# Fitting a nanobody to the repressor RspR

A glutamate stands out on the strands of this site, the only charged residue among their isoleucines, serine and tyrosine. Around it lie several loops, a histidine on a helix and the tail of our target, the HTH-type transcriptional repressor RspR.

Here is the target: MDTNIRDDAYNQIKYNIIHFHYLPQQKVSEKMISTSLKLGRTPVREAIIRIEREGLIEVIPQSGTYITTIDMHLAKESRFVRESIEENVMQQAVVRVNDKNIQLLNRNMKKQELAAQSKATDDFFDLDQDFHHTFYKIAGHDSVWQWLQLNTIQLDRFRRLRLKVPGLDWQTLLRHHQNILNAFTNKDIDELKYLTHIHTHLMLDEQQKVVERYPNYFTNIDI

And here is the starting nanobody: EVQLVESGGGLVQPGGSLTLSCAASGFTFSTSNMAWYRQAPGKKRELVAGIGIYGNTRYMDSVKGRFTISRDNAKNSVYLQMNSLRAEDTAVYYCARGPKGIAFLEEAIQSWGQGTLVTVSS

Predicted starting complex, target first:
Amino acid sequence: MDTNIRDDAYNQIKYNIIHFHYLPQQKVSEKMISTSLKLGRTPVREAIIRIEREGLIEVIPQSGTYITTIDMHLAKESRFVRESIEENVMQQAVVRVNDKNIQLLNRNMKKQELAAQSKATDDFFDLDQDFHHTFYKIAGHDSVWQWLQLNTIQLDRFRRLRLKVPGLDWQTLLRHHQNILNAFTNKDIDELKYLTHIHTHLMLDEQQKVVERYPNYFTNIDI
Amino acid sequence: EVQLVESGGGLVQPGGSLTLSCAASGFTFSTSNMAWYRQAPGKKRELVAGIGIYGNTRYMDSVKGRFTISRDNAKNSVYLQMNSLRAEDTAVYYCARGPKGIAFLEEAIQSWGQGTLVTVSS
């Protein structure tokens, strides 16, 4: 059961980083994390080592342990990969459109709208992820989605933070998702690929406002 | 061993210019964030300018438009061009090596140079 204990510590610490309970550049320690999460010191230490390899924590000798900034270069690289793969996934998914898939996606869209009305940031992000993930499942590419999640951590940190920026509304995201769903429903492959391209480029259009709001949360900005 | 060696400091009149240089060795320069800090007598050390591995820059407000940070990865060097110098720019200037995943937080700086004195006086 030592592996399950280590996975629990790893998952809880990573959750707190990704959800901004631990903020970029925040100083942390094994003791602070162990105490606050009620976890053993050994599993916490081992989790920190894993999370450091993933680029979310940096241990600096004689200074301390820090939550890393969001690497905008890596976020943009992940966006490029996500766009390239998802355009092909959408092409594969559209030949499998059916009433059940459309109903599932419409129900997700209604939940996204409700989360936007209540400004439930984490619920909205998870529903956004489920919306896109559903197309990968329809296309028979669930393993590809899982591989992408391992490599989009910096992009997803940016995307969560974007939802907290005043002046960047959530209706833009909802409109993009609804347009994608409409093109999917109509089996319009060319429109679906175009809309996927536009949607995945949104972060490039919005990055300046996000960085201006949180100037100390980012590194490797090439605006 | 990591070394950061600053040069180019000196006495200059208000309105003058200086170029500071920092020669780096003992680490992979091209993958390190680099910065200039300064400390005036009786003041705490402050970030002047930072430069990331892709060339993005950050400046303190009081030097923006007057100072330019640059890097030359082939020479393992970082530079600070200081124009329109003022008396309040008088300080010891330090070259600093920042960690990959942290912006320019002073507490997280991995390595410091010895410093070079800049004096702006009539």

All structures and outcomes here are computed predictions, so real binding may differ. Numbering runs sequentially along each chain, without an antibody scheme. Each candidate is made from the best design so far, the baseline, and compared with it.

## CDR3, CDR2 and the target's tail

We begin with A103P in CDR3, which ranks higher. The starting nanobody cannot be placed reliably on the target, whereas this one settles with its Pro103 against the target's Thr219. Proline restricts the backbone, so it may steady the loop while offering a small nonpolar surface. This becomes our baseline.

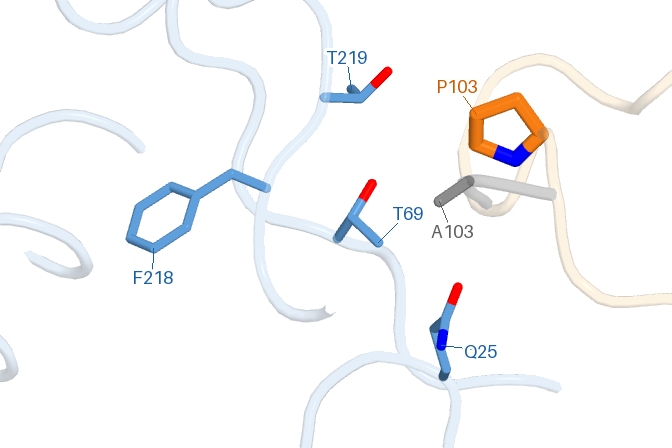
A103P near the target's Phe218 and Thr219, with the old side chain gray, the new one orange and target residues blue. In every panel, a dashed line is a polar contact in that particular model; the text counts only contacts that most of the models share.

With I53L in CDR2, the ranking stays about level. Neither isoleucine nor leucine keeps up a contact with the target, which may be why moving the branch point matters so little. The baseline keeps Ile53.

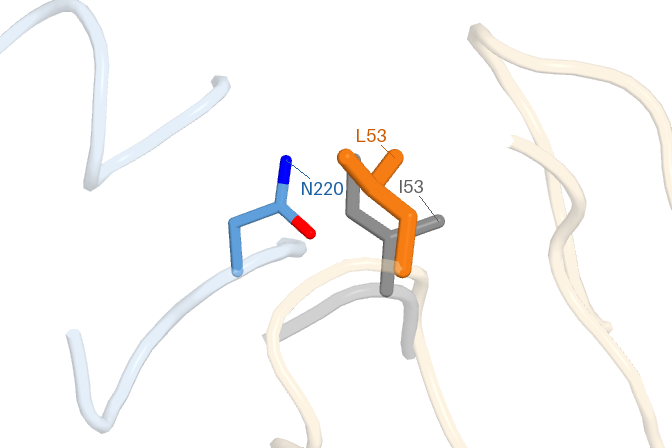
I53L beside the target's Asn220.

Pairing G101S with I102V in CDR3 leaves the modelled interaction essentially unchanged. The binder's Ser101 retains glycine's backbone hydrogen bonds to the target's Glu58 and Thr69, adds a hydrogen bond to Glu58, and rests against Glu58 and Thr68. The shorter Val102 still meets the target's Gln25 and Tyr66 but loses Thr68, while the binder's Leu105 leaves Gln25. Gains and losses may cancel, and neither mutation is kept.

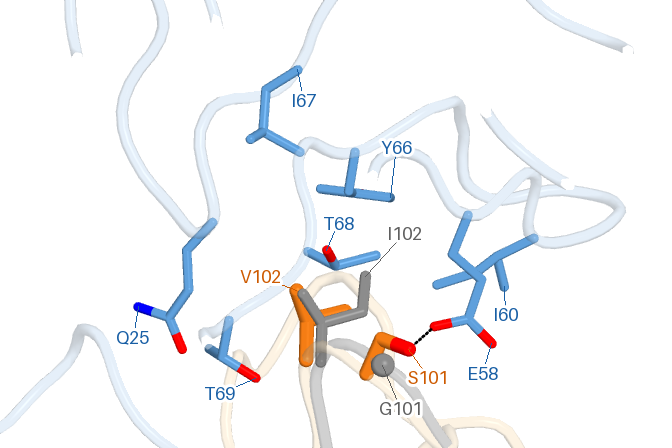
G101S and I102V among the target's Gln25, Glu58, Tyr66, Thr68 and Thr69.

## The strand surface and the helix

Next comes K100Y in CDR3, and it ranks far lower. The binder's Lys100 only grazes the target's Glu58, yet with tyrosine the nanobody has no dependable placement. That light contact hardly explains such a drop, although losing a positive charge near the glutamate, or adding a bulky ring, could contribute. Lysine stays.

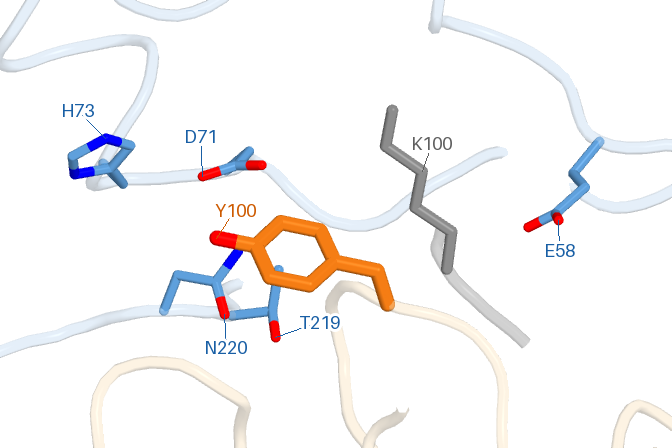
K100Y laid onto the baseline's pose, near the target's Glu58, Asp71 and His73.

When CDR3 takes G101L and A108W together, the modelled interaction gets much weaker. In the baseline, Gly101 bonds through its backbone to the target's Glu58 and Thr69, and the binder's Ala108 nestles against the target's Tyr66. With both enlarged, the docking becomes uncertain. Crowding is plausible, but we cannot assign it to either mutation, and both are dropped.

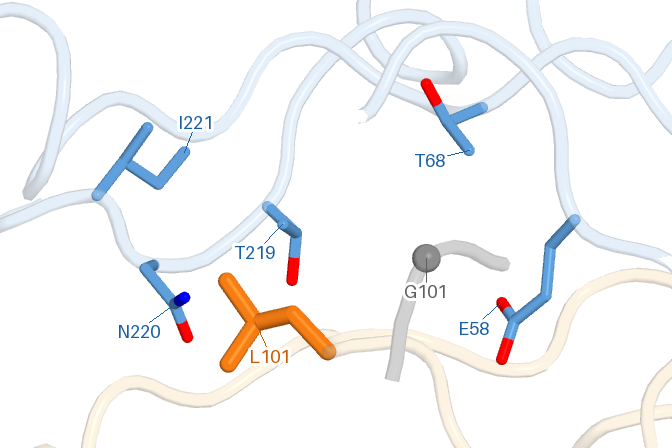
G101L overlaid on the baseline's pose, with the target's Glu58, Thr68 and Thr219.

The CDR3 mutation I102L ranks lower. The binder's Ile102 lies against the target's Gln25, Tyr66 and Thr68, while the leucine version finds no convincing position. These side chains have the same size and similar hydrophobicity, so shape is the likely issue. Isoleucine and valine both branch right next to the backbone, and leucine branches one carbon farther out. The baseline stands.

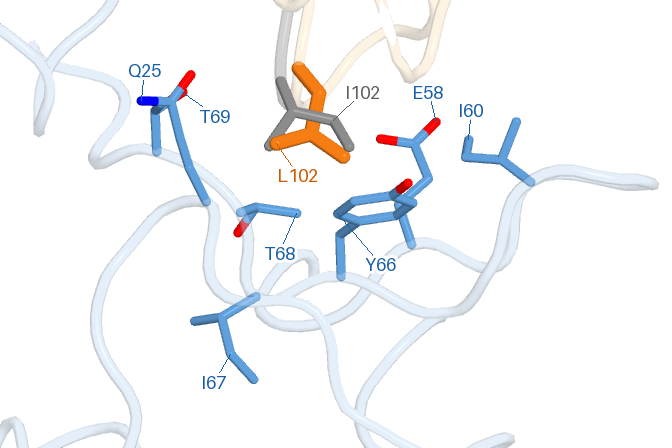
I102L with the target's Gln25, Tyr66 and Thr68.

Over in CDR2, Y54E makes the modelled interaction far weaker. The binder's Tyr54 leans on the target's His73, in a helix, and Asn220, in the tail. With glutamate, no reliable arrangement emerges. A flexible, charged side chain is probably a poor substitute for a broad ring spanning those residues, and we keep tyrosine.

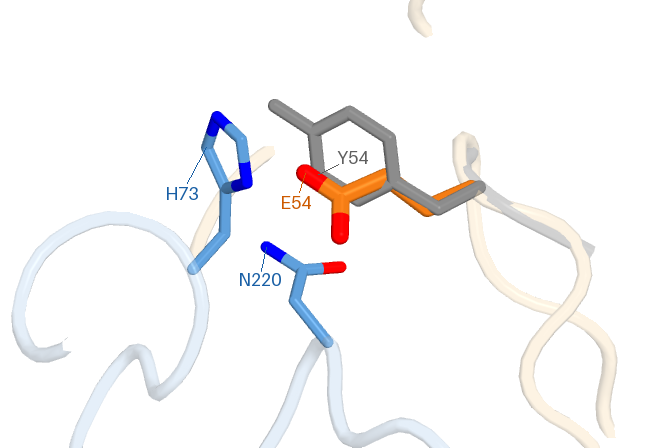
Y54E placed on the baseline's pose, beside the target's His73 and Asn220.

Now I102V returns, paired with Q110T in CDR3, and the candidate ranks far higher. The binder's Val102 keeps contact with the target's Gln25 and Tyr66, gives up Thr68, and gains a backbone hydrogen bond to Glu58. Where the binder's Gln110 has no lasting contact, threonine brushes the target's Ile60, Pro61 and Ser63. Elsewhere, the binder's Asn56 comes away from the target's Asn220.

The shorter side chains may let CDR3 seat better along the strands. Valine brings no net gain in its earlier pairing with G101S, but neither of the present mutations is tested alone, so the credit belongs to the pair. Both enter the baseline.

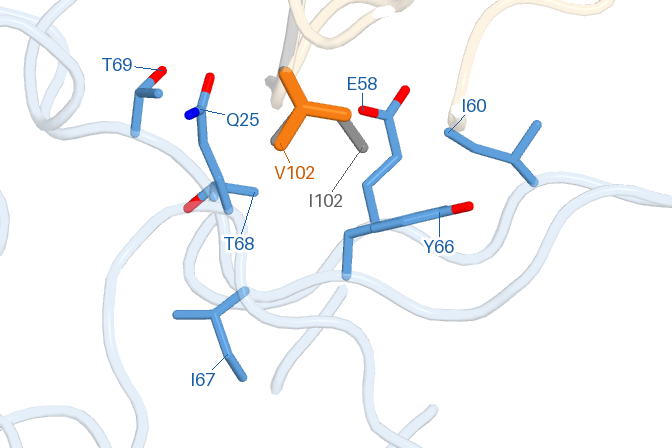
I102V among the target's Gln25, Glu58, Tyr66 and Thr68.

## Backbone contacts along CDR2 and CDR3

With G52P in CDR2, the modelled interaction gets stronger. Glycine has no regular partner here, and proline only skims the target's Thr219 and Asn220. But look at the neighbours: the binder's Tyr54 gains a backbone hydrogen bond to the target's Asn220, and the binder's Asn56 now pairs backbone to backbone with the target's Ile221. Proline may act indirectly, holding CDR2 in a shape that matches the tail. We carry it forward.

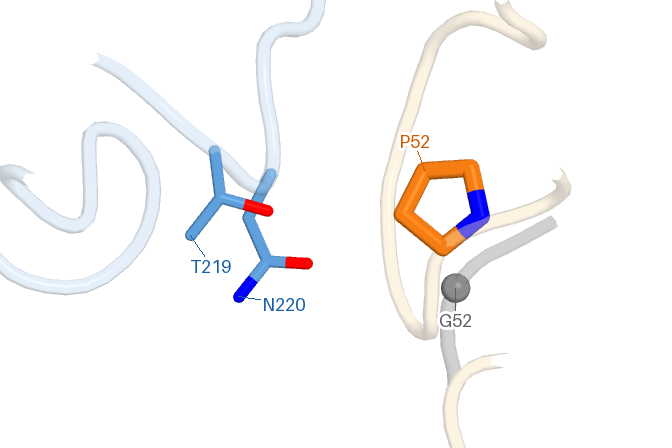
G52P next to the target's Thr219 and Asn220.

A candidate combining N56W in CDR2 with G101Y in CDR3 ranks much lower. Both positions keep their backbone hydrogen bonds. The tryptophan adds contact with the target's Ile221 and Ile223, and the new tyrosine with its Glu58 and Thr68. The binder's Tyr54 also meets and hydrogen-bonds to the target's Asp222, but the binder's Pro103 loses the target's Thr219. Perhaps the rings shift how the loops sit, though the contacts alone do not explain so large a fall. Neither mutation is retained.

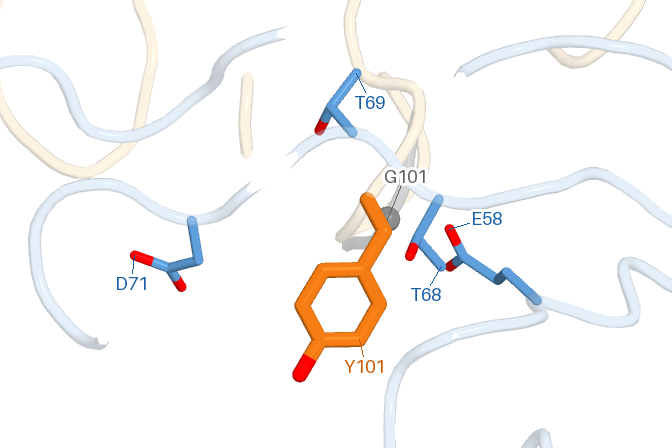
G101Y with the target's Glu58, Thr68, Thr69 and Asp71.

On its own, G101K weakens the modelled interaction. Lysine preserves the backbone bonds to the target's Glu58 and Thr69 and lies against Glu58 and Thr68, but it forms no salt bridge despite the opposite charge nearby. Since serine is tolerated in one pairing, a reasonable inference is that this position prefers a small residue. Glycine remains.

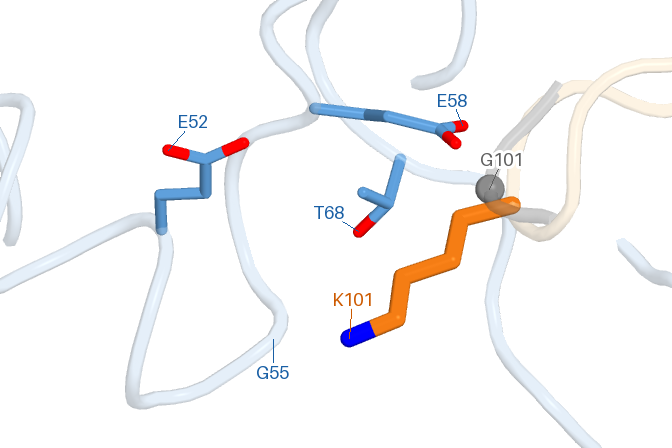
G101K near the target's Glu52, Gly55, Glu58 and Thr68.

## The flanks of CDR3 and the face of CDR2

Changing both flanks of CDR3, with P99H and T110L, gives a candidate that ranks far lower. The binder's Pro99 sits against the target's Ile60, and histidine keeps that contact while also touching and hydrogen-bonding to Glu58. The binder's Thr110 lightly meets the target from Ile60 through Ser63, whereas leucine grazes only Ile60.

Meanwhile, the binder's Lys100, Gly101 and Val102 all lose their backbone hydrogen bonds to the target's Glu58. Consecutive backbone NH groups can cradle a carboxylate, and a histidine bond is probably poor compensation for that arrangement. We cannot separate the two mutations, and we keep neither.

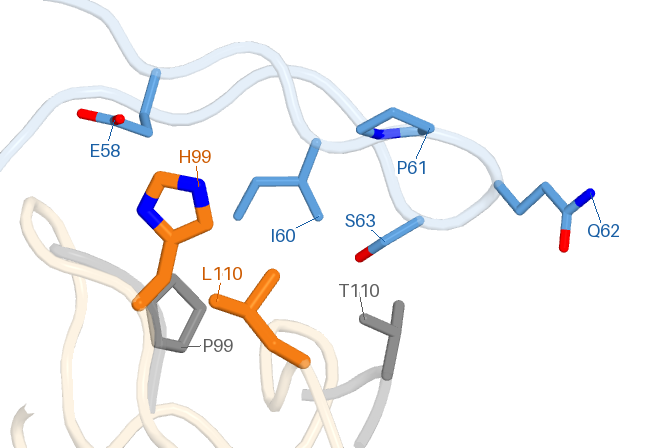
P99H and T110L alongside the target's Glu58, Ile60, Pro61, Gln62 and Ser63.

Back in CDR2, N56F ranks lower. Like asparagine, phenylalanine pairs its backbone with the target's Ile221, and it also reaches Ile223. The contacts offer no clear reason for the decline. Asparagine stays.

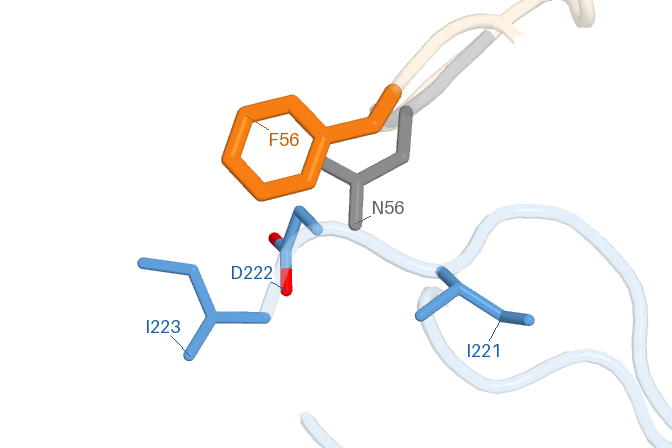
N56F beside the target's Ile221, Asp222 and Ile223.

With Y54F in CDR2 and K100R in CDR3, the modelled interaction becomes much weaker. Phenylalanine keeps tyrosine's contacts with the target's Asn220 but loses His73. Arginine merely skims the target's Glu58, where lysine makes a backbone hydrogen bond. The binder's Val102 and Ala108 also lose backbone bonds, to the target's Glu58 and Ser63 respectively, although the binder's Asn56 gains contact with the target's Ile223. The missing hydroxyl, the broader charged group or both may unsettle the fit. The baseline is unchanged.

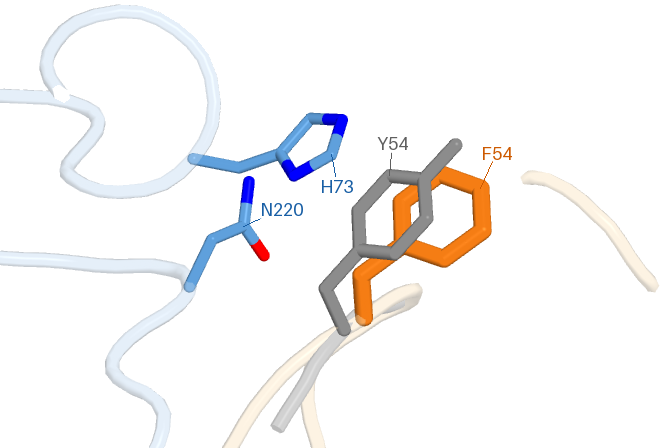
Y54F with the target's His73 and Asn220.

## The interface as a whole

The best design carries G52P, I102V, A103P and Q110T. It ranks far higher than the start, and its interface is predicted with confidence.

Here is its sequence: EVQLVESGGGLVQPGGSLTLSCAASGFTFSTSNMAWYRQAPGKKRELVAGIPIYGNTRYMDSVKGRFTISRDNAKNSVYLQMNSLRAEDTAVYYCARGPKGVPFLEEAITSWGQGTLVTVSS

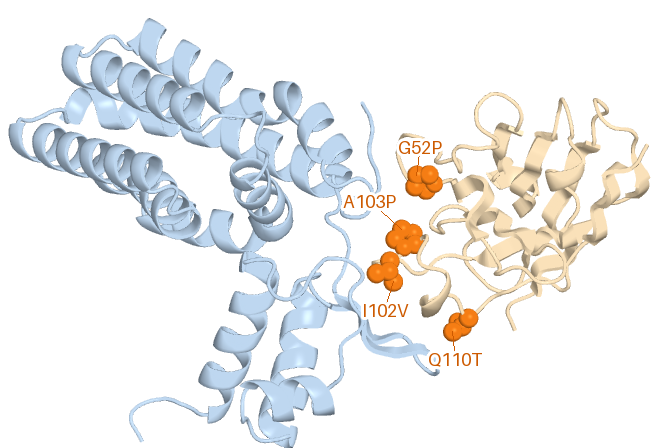
The final complex, with the target pale blue, the binder pale orange and side chains that differ from the start as orange spheres.

So what does RspR want from a binder? The predictions favor a CDR3 whose backbone at Lys100, Gly101 and Val102 hydrogen-bonds to the target's Glu58, with the glycine also pairing with the target's Thr69. In the binder, they prefer lysine at 100, a very small residue at 101, and a beta-branched hydrophobic residue at 102. Prolines at 99 and 103 frame this stretch, meeting the target's Ile60 and Thr219.

The binder's nonpolar Val102, Leu105 and Ala108 gather around the target's Tyr66, and threonine at binder position 110 is favored together with that valine. The binder's Glu107 forms a salt bridge with the target's Lys27, though no candidate tests it. In CDR2, the predictions favor Pro52, Tyr54 against the target's His73 and Asn220, and the binder's Asn56 pairing with the backbone of the target's Ile221.

What they disfavor in the binder is bulk at 101, aromatic rings at 56, leucine at 102, and the replacements tried for Tyr54 and Lys100. Against this target, the predictions favor preserving loop shape and backbone hydrogen bonds over adding contact with larger side chains.